# Nanobody variants at a surface of ribonuclease 3

The target is ribonuclease 3, an enzyme of the family that cleaves double-stranded RNA, from a candidate-phylum bacterium; the sequence may represent a single domain. The site combines helices and loops, with hydrophobic side chains lying among charged ones.

Target sequence: MRPASRTSRWRCRTPSDSAAPTPPSPSKSIERSFVAVDPARLAELQQRLAYRFRDADLLARALTHSSYANEHPLLDHNEALAFVGDAALSLVVAERLCADDPAAPVGVLTPRRAELVSGAALARWATALDVGGLVRLGRGEAATGGATRESILATTLEALLGAMYVEAGLDPVRRAVAHLASW

Starting nanobody (VHH) sequence: QVQLQESGGGLVQAGGSLRLSCAASGTTIRYRTMGWYRQAPGKEREFVATISLFDGTKYADSVKGRFTISRDNAKNTVYLQMNSLKPEDTAVYYCAVAALPPGGSLRYKVYWGQGTQVTVSS

Predicted structure:
């Protein structure tokens, strides 16, 4: 399945432009090699988040960076979860800031929220959780230090929160943020 | 083990309709991208449709407006409603998902069903 490369009468644009393949052309093996999962590290992450995923594939998706997934149009990466998690995080932080300082004007609250949910803040939380050791990166991204890169760490944390939100709503997100944020 | 089983194929006249089903076991489809692909004799397997998180859908241009992908998360089943069928839609139809198998492996694997034949006669 070559993305858009040919005007085959039987082929259309392959999948999501976040990526592709597809199938499985007859010319190419569709199966991927096994890579071991470390269940103890995943259990520790969930303990630190105070949340245990019911759907293990959802957790795995949250830990899958697009560089790892982009060779497969069907393999889900974490960007949609991160997008949703960014919104859930911002809402939860806003709730807490209003609760902690009920008289605060919006001009004080807005920059406080922005700092608490900044890429740098999220990367610090992700580092404390050892997310860099769990995120799945493509070879090039891994070889250039992706496991410690601020944007990847921040996106992965957002994706974890998004996955929690999608599975169980805001309460687990509130609990995790209460433990992780530097209030 | 992840398994996918398609059903609902058959012989139909041009202009007719079929609904394909893909029952999944060993993985939950609720949070994943599920896909339909097809392969005509002597041709490479080609993309037909996907459904992803929040029921976002994508279609090959050749089927847009005629085919609809959907799913029932409670039944762990994906559907492909095929309307206004044409002879060029004749193919074996496969559903697919990319997943990590259960049991401590980090291996990505694309799982395919066995396929269901759709034949559209002129």
């Amino acid at each position: 399945m070559r993305p858009a490369s040919r005007t085959s009468r039987w082929r259309c644009r392959t999948p999501s432009d976040s990526a592709a393949p597809t199938p499985p052309s007859p010319s190419k093996s569709i199966e991927r090699s096994f890579v071991a999962v470390d269940p103890a590290r995943l259990a520790e992450l969930q303990q630190r988040l105070a949340y245990r995923f019911r759907d293990a594939d959802l957790l795995a998706r949250a830990l899958t960076h697009s560089s790892y997934a982009n060779e497969h149009p069907l393999l889900d990466h974490n960007e949609a979860l991160a997008f949703v998690g960014d919104a859930a995080l911002s809402l939860v932080v806003a709730e807490r800031l209003c609760a902690d300082d009920p008289a605060a004007p919006v001009g004080v609250l807005t920059p406080r929220r922005a700092e608490l949910v900044s890429g740098a803040a999220l990367a610090r939380w992700a580092t404390a959780l050892d997310v860099g050791g769990l995120v799945r990166l493509g070879r090039g991204e891994a070889a250039t230090g992706g496991a410690t890169r601020e944007s990847i760490l921040a996106t992965t944390l957002e994706a974890l929160l998004g996955a929690m939100y999608v599975e169980a709503g805001l309460d687990p997100v509130r609990r995790a943020v209460a433990h992780l944020a530097s209030w | 083990q992840v398994q996918l089983q398609e059903s609902g194929g058959g012989l139909v006249q041009a202009g007719g309709s079929l609904r394909l089903s893909c029952a999944a076991s060993g993985t939950t489809i609720r949070y994943r991208t599920m896909g339909w692909y097809r392969q005509a004799p002597g041709k490479e397997r080609e993309f037909v449709a996907t459904i992803s998180l929040f029921d976002g859908t994508k279609y090959a241009d050749s089927v847009k407006g005629r085919f609809t992908i959907s799913r029932d998360n409670a039944k762990n089943t994906v559907y492909l409603q095929m309307n206004s069928l044409k002879p060029e839609d004749t193919a074996v139809y496969y559903c697919a998902v990319a997943a990590l198998p259960p049991g401590g492996s980090l291996r990505y694997k694309v799982y395919w069903g066995q396929g269901t034949q759709v034949t559209v006669s002129s």

All structures and binding effects described here come from prediction, not experiment. Numbering is sequential along each chain and follows no antibody scheme.

At the outset, the binder's CDR1 meets target Asp55, Asp57, Arg61 and Asp76, CDR2 rests against Leu81, Val84 and Val166, and CDR3 reaches Leu74, Leu75 and Arg136. Each variant is compared with the reference, the best design so far.

## 1. K58N and Y108P

Binder Lys58 in CDR2 packs against target Pro15, and Tyr108 in CDR3 against target Arg32 and Leu75. If we introduce both edits, the prediction is tighter binding, and this variant becomes the reference. In a shifted pose, Asn58 meets target Thr7, while Pro108 keeps Leu75 and gains Arg136. Proline may stiffen the loop usefully, although the edits cannot be credited separately.

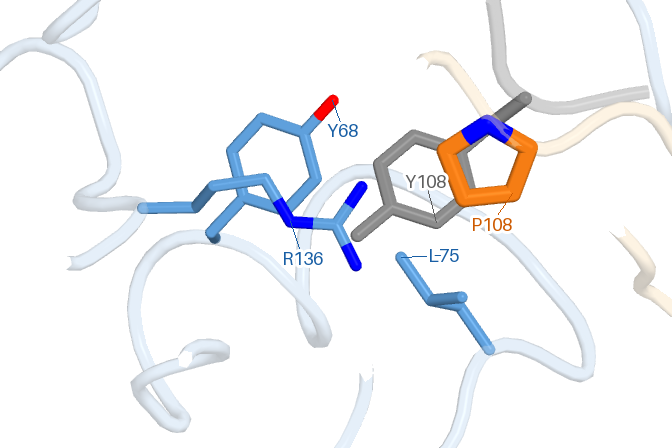
Y108P near target Tyr68, Leu75 and Arg136, with the old side chain gray, the new one orange and target residues blue. Throughout, dashed lines are the polar contacts of just the one model drawn; only those that persist from model to model count as bonds in the text.

## 2. L100K and P108M

Binder Leu100 packs against target Ala56 and Asp57, with a backbone hydrogen bond to the latter; Pro108 touches Leu75 and Arg136. In the model, these edits appear to compromise binding. Lys100 finds no stable partner despite its positive charge, and Met108 retains only Leu75. Lost packing is a plausible cause.

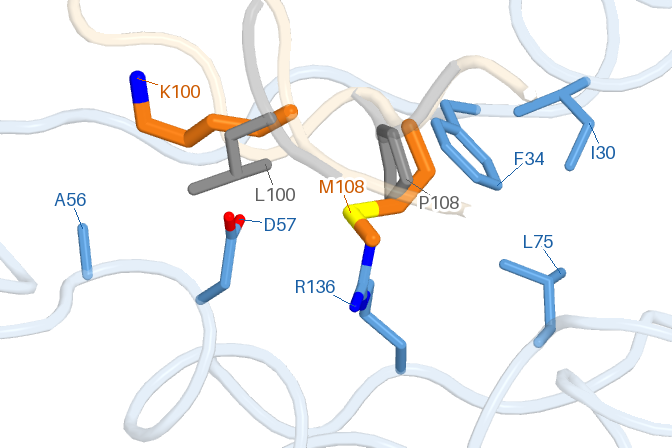
P108M and L100K with target Ala56, Asp57, Leu75 and Arg136.

## 3. T33A and R107G

Binder Thr33 packs against target Trp10 and hydrogen-bonds to Asp76, including through the backbone; Arg107 grazes Glu31, Tyr68 and Arg136. From the prediction, it seems that this variant binds far less strongly than the reference. Both replacements make only faint contact, and binder Leu106 loses target Val37, Leu42 and Arg136. Alanine lacks the hydroxyl that suits aspartate, while glycine may loosen CDR3.

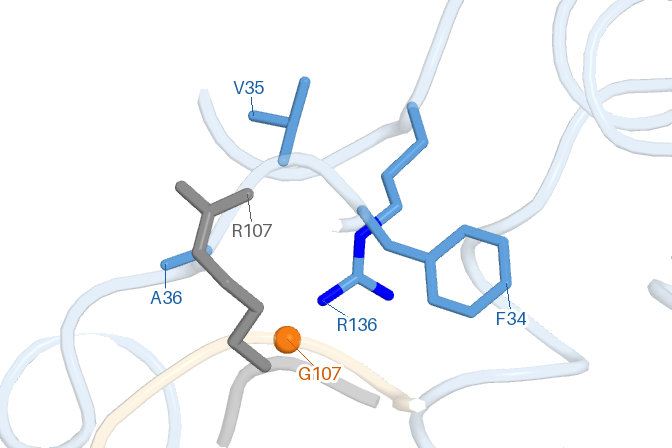
R107G with target Phe34, Val35, Ala36 and Arg136.

## 4. S52D, V97E and P108R

Binder Ser52 has no stable contact, Val97 brushes target Leu74, and Pro108 sits against Leu75 and Arg136. This variant is predicted to bind much less avidly than the reference. No reliable pose emerges, so the cause is uncertain, though new charges beside the target's leucines could be costly.

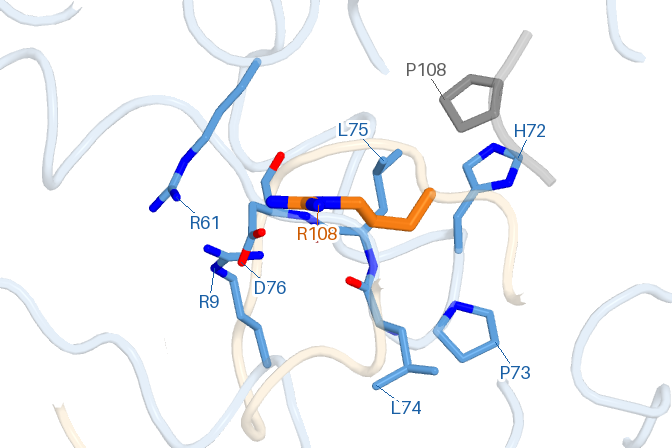
P108R, laid onto the earlier pose, near target His72, Leu74 and Leu75.

## 5. T33V and L53Y

Binder Thr33 hydrogen-bonds to target Asp76, and Leu53 lies against Arg61 and Leu81. With the reference as the baseline, these edits sharply lower predicted affinity. Val33 touches target Leu74 and Asp76 without hydrogen bonding: it has threonine's shape but no hydroxyl. Tyr53 moves to target Val166, which binder Phe54 loses, suggesting that the ring crowds its neighbour.

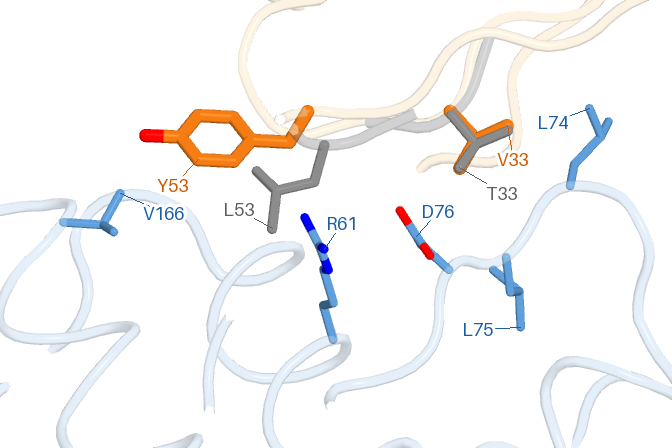
T33V and L53Y with target Arg61, Leu74, Asp76 and Val166.

## 6. L53A, N58I and R107T

Binder Leu53 contacts target Arg61 and Leu81, Asn58 contacts Thr7, and Arg107 lies at the edge of the interface. After these edits, the binder shows a large computed loss in affinity. Ala53 only grazes target Arg61, Ile58 has no lasting partner, and Thr107 brushes Ala36. Alanine is probably too short to replace leucine's packing, though the other edits may contribute.

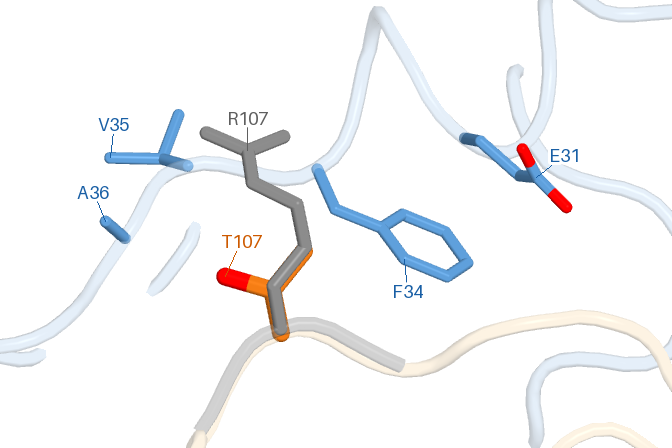
R107T with target Glu31, Phe34, Val35 and Ala36.

## 7. Y31N and V97P

Binder Tyr31 covers target Asp55, Leu58 and Val166 and makes a backbone hydrogen bond with Arg61; Val97 skims Leu74. If we introduce these edits, the model gives much looser binding, in a different pose. Asn31 keeps target Leu58 and hydrogen-bonds to Asp55 but loses Val166 and Arg61. A small amide presumably cannot replace the ring, and Pro97, now out of contact, may distort the base of CDR3.

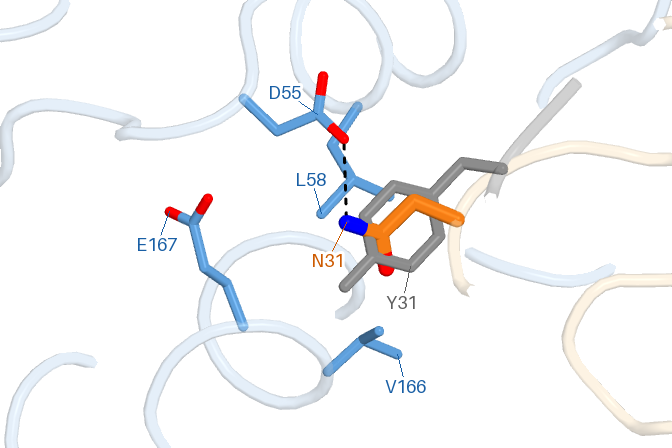
Y31N with target Asp55, Leu58, Val166 and Glu167.

## 8. N58L and P101M

Binder Asn58 touches target Thr7, whereas Pro101 in CDR3 has no stable contact. In the model, these edits appear to boost binding, and both enter the reference. Neither new side chain holds the target. As the pose shifts, binder Leu100 gains target Ala60 and Pro108 loses Arg136. The contacts do not clearly explain the gain, which may be indirect.

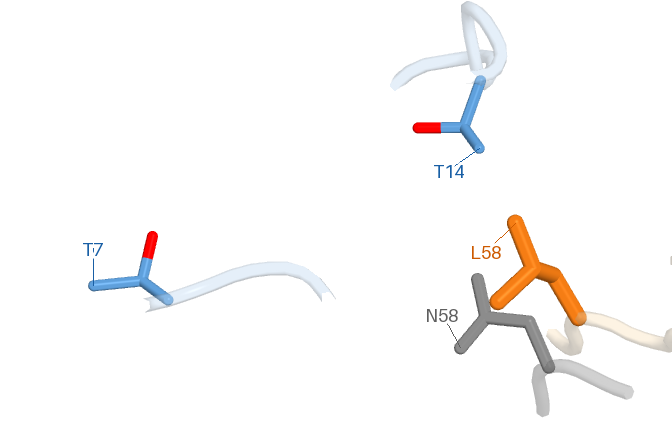
N58L with target Thr7 and Thr14.

## 9. A98L and R107L

Binder Ala98 nestles against target Leu74 and Leu75, and Arg107 now packs against Phe34. The prediction suggests that this variant binds far less strongly than the reference. Leu98 reaches the same leucines, while Leu107 disengages. Binder Ser105 gains a backbone hydrogen bond to target Val37, but Tyr31 and Thr33 lose theirs to Arg61 and Asp76. Extra bulk at position 98 may lever CDR1 out of place.

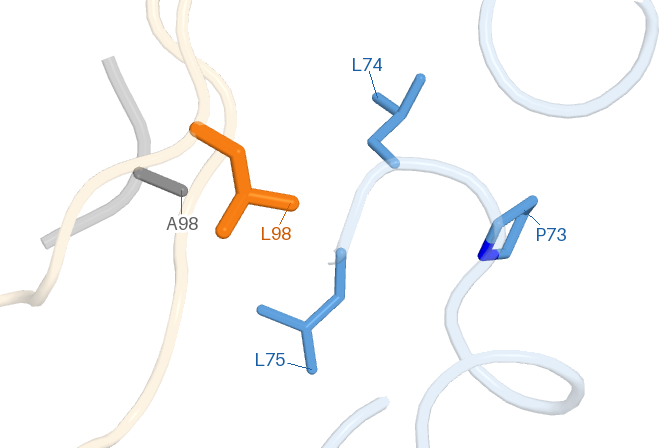
A98L with target Pro73, Leu74 and Leu75.

## 10. T33V, T50I and R107K

Binder Thr33 bonds to target Asp76, Thr50 has no steady partner, and Arg107 rests on Phe34. This variant is expected to bind much less avidly than the reference. Lys107 keeps target Phe34, and Ile50 grazes Arg11 and Arg13. Val33 again cannot hydrogen-bond to Asp76, a likely penalty; binder Ser52 now does so, without rescuing the variant.

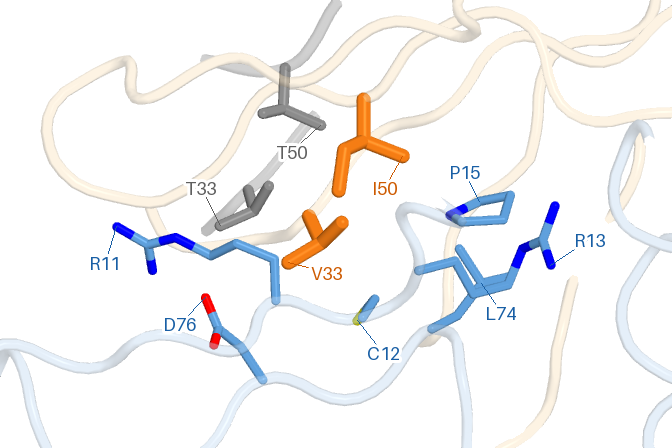
T33V and T50I with target Arg11, Arg13, Leu74 and Asp76.

## 11. T33A and A98P

Binder Thr33 and Ala98 hold one target loop, at Asp76 and at Leu74 and Leu75 respectively. Against the reference, these edits greatly lower predicted affinity. The model cannot place the binder with confidence. Removing the hydroxyl while constraining the CDR3 backbone may undermine both holds on that loop.

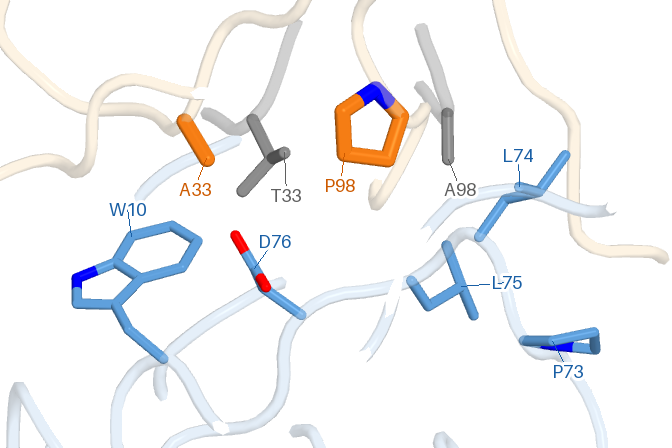
A98P and T33A with target Leu74, Leu75 and Asp76.

## 12. L53Y and A99K

Binder Leu53 packs against target Leu81, and Ala99 lightly touches Asp57. After these edits, the binder shows a steep predicted loss in affinity, although Lys99 forms a salt bridge with target Asp57. Tyr53 contacts Arg61 and Val166, and binder Phe54 again exchanges Val166 for Ala80. The recurrence supports crowding by tyrosine, which the new ion pair apparently cannot offset.

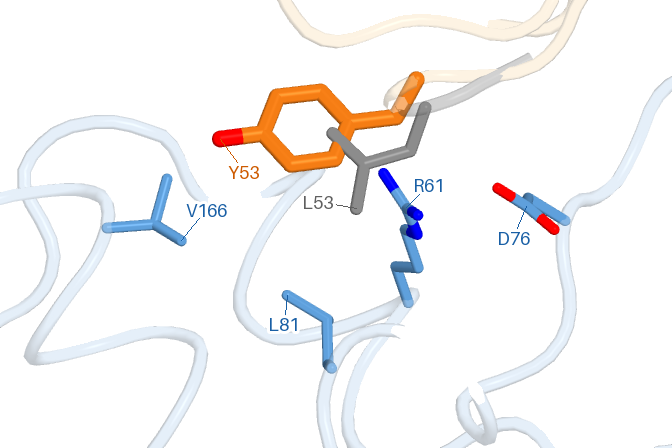
L53Y with target Arg61, Leu81 and Val166.

## 13. L53F and R107E

Binder Leu53 lies against target Leu81, and Arg107 against Phe34. If we introduce these edits, predicted binding is much looser. Phe53 spans target Arg61, Leu81 and Val166, and Glu107 forms a salt bridge with target Arg32. However, binder Tyr31 loses its bond to Arg61, and Leu100 leaves Ala56 and Asp57 for other partners. The ring or the reversed charge may pull the binder out of register.

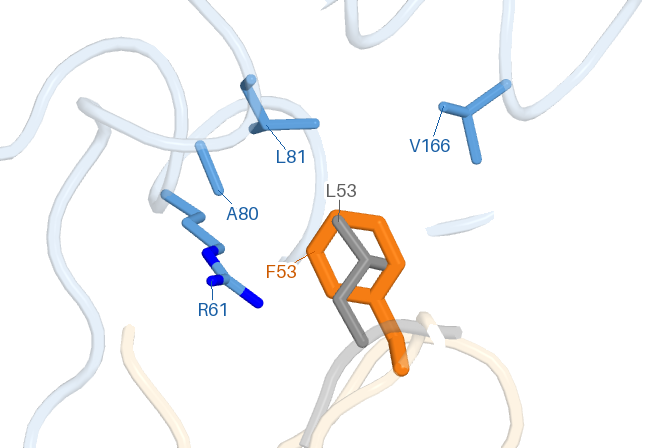
L53F with target Arg61, Ala80, Leu81 and Val166.

## 14. Y31L, T50D and G104L

Binder Tyr31 spans target Asp55, Leu58, Val166 and Glu167 and bonds to Arg61; Thr50 and Gly104 lack stable contacts. In the model, these edits appear to compromise binding severely. Leu31 keeps only target Val166, Asp50 pairs with Arg6, and Leu104 grazes Leu42 and Ala56. Binder Thr33 loses its backbone bond to Asp76. Hydrophobicity alone seems a poor substitute for the broad ring at position 31.

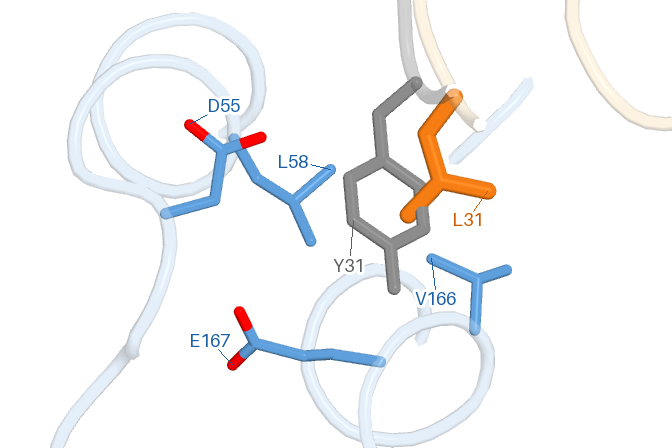
Y31L with target Asp55, Leu58, Val166 and Glu167.

## 15. Y31F, F54L and L106I

Binder Tyr31 occupies the same patch, Phe54 covers target Val84 and Val166, and Leu106 meets Val37, Leu42 and Ala60, with a backbone bond to Arg136. It seems from the model that this variant binds less strongly than the reference. Phe31 preserves tyrosine's contacts, but Leu54 only brushes target Val84. Ile106 keeps Val37 and Arg136 while trading Leu42 and Ala60 for Ala36. Poorer packing at positions 54 and 106 is the likelier cause.

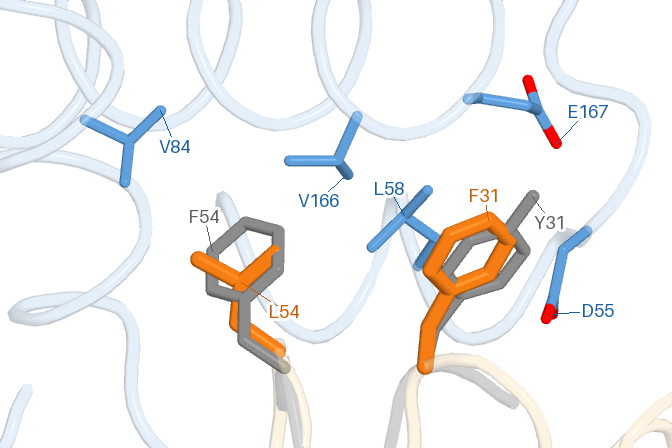
Y31F and F54L with target Asp55, Leu58, Val84 and Val166.

## 16. R32P, T33V and G104P

Binder Arg32 forms salt bridges with target Asp55 and Asp57, Thr33 bonds to Asp76, and Gly104 has no fixed partner. This variant is predicted to bind far less avidly than the reference, and no dependable pose is found. The edits strip CDR1 of side chains that complement the aspartates, and the prolines may also deform their loops.

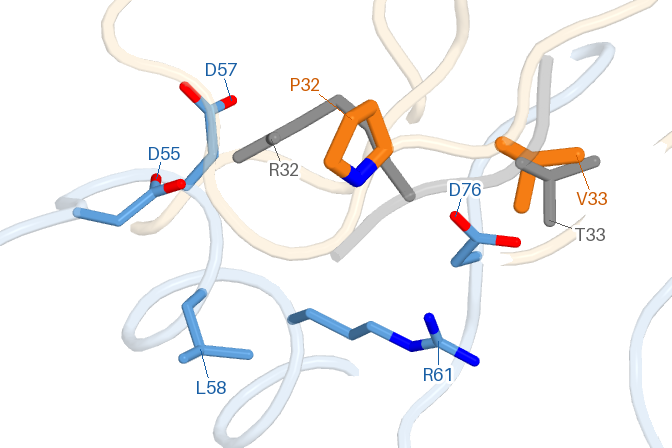
T33V and R32P, laid onto the earlier pose, with target Asp55, Asp57 and Asp76.

## 17. T28N, L58N and S105R

Binder Thr28 grazes target Asp55, while Leu58 and Ser105 make no lasting contact. With the reference as the baseline, these edits raise predicted affinity, and all are retained. Asn28 still grazes target Asp55, Asn58 remains unengaged, and Arg105 lightly touches Phe34, Ala36 and Val37. These faint contacts leave the gain largely unexplained.

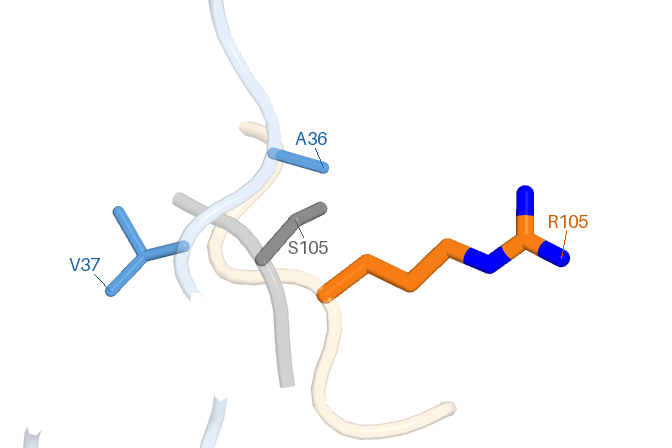
S105R with target Ala36 and Val37.

## The resulting design

Variant 17 is the best overall, carrying T28N, K58N, P101M, S105R and Y108P relative to the start. It is predicted to bind far better than the starting nanobody, with a confidently modelled interface.

Final sequence: QVQLQESGGGLVQAGGSLRLSCAASGTNIRYRTMGWYRQAPGKEREFVATISLFDGTNYADSVKGRFTISRDNAKNTVYLQMNSLKPEDTAVYYCAVAALMPGGRLRPKVYWGQGTQVTVSS

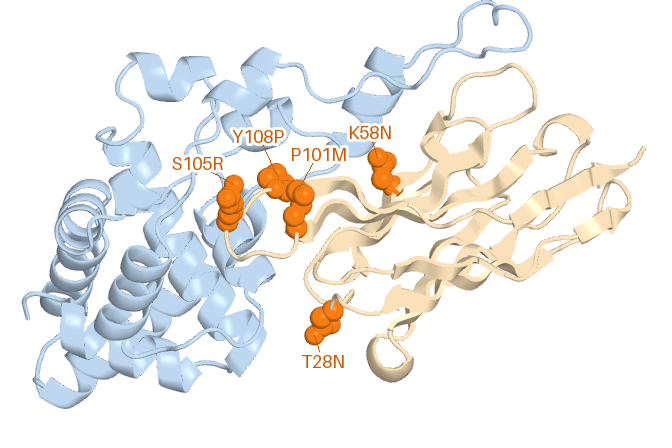
The final complex, with the target pale blue, the binder pale orange and side chains that differ from the start as orange spheres.

## What the target wants from a binder

Because edits always came in groups, preferences at single positions remain inferences. In CDR1, the predictions favor an aromatic ring at position 31 over target Leu58 and Val166, arginine at 32 for Asp55 and Asp57, and threonine at 33 for Asp76. In CDR2, they favor leucine at 53 against target Leu81 and phenylalanine at 54 against Val84 and Val166.

In CDR3, they favor a small alanine at 98 and proline at 108 beside target Leu75, with leucines at 100 and 106 against Ala56 and Val37 respectively. Arginine at 107 packs against target Phe34 and, in the final model, pairs with Glu31. Binder Tyr37, Val110 and Trp112 complete the nonpolar cover of target Leu74.

The predictions disfavor removing the hydroxyl at 33 or the ring at 31, shrinking position 53 or making it aromatic, and replacing Ala98 or Arg107. They also argue against gaining a salt bridge at the expense of established packing and backbone hydrogen bonds. Apart from position 108, the favorable edits lie at the margins of the interface.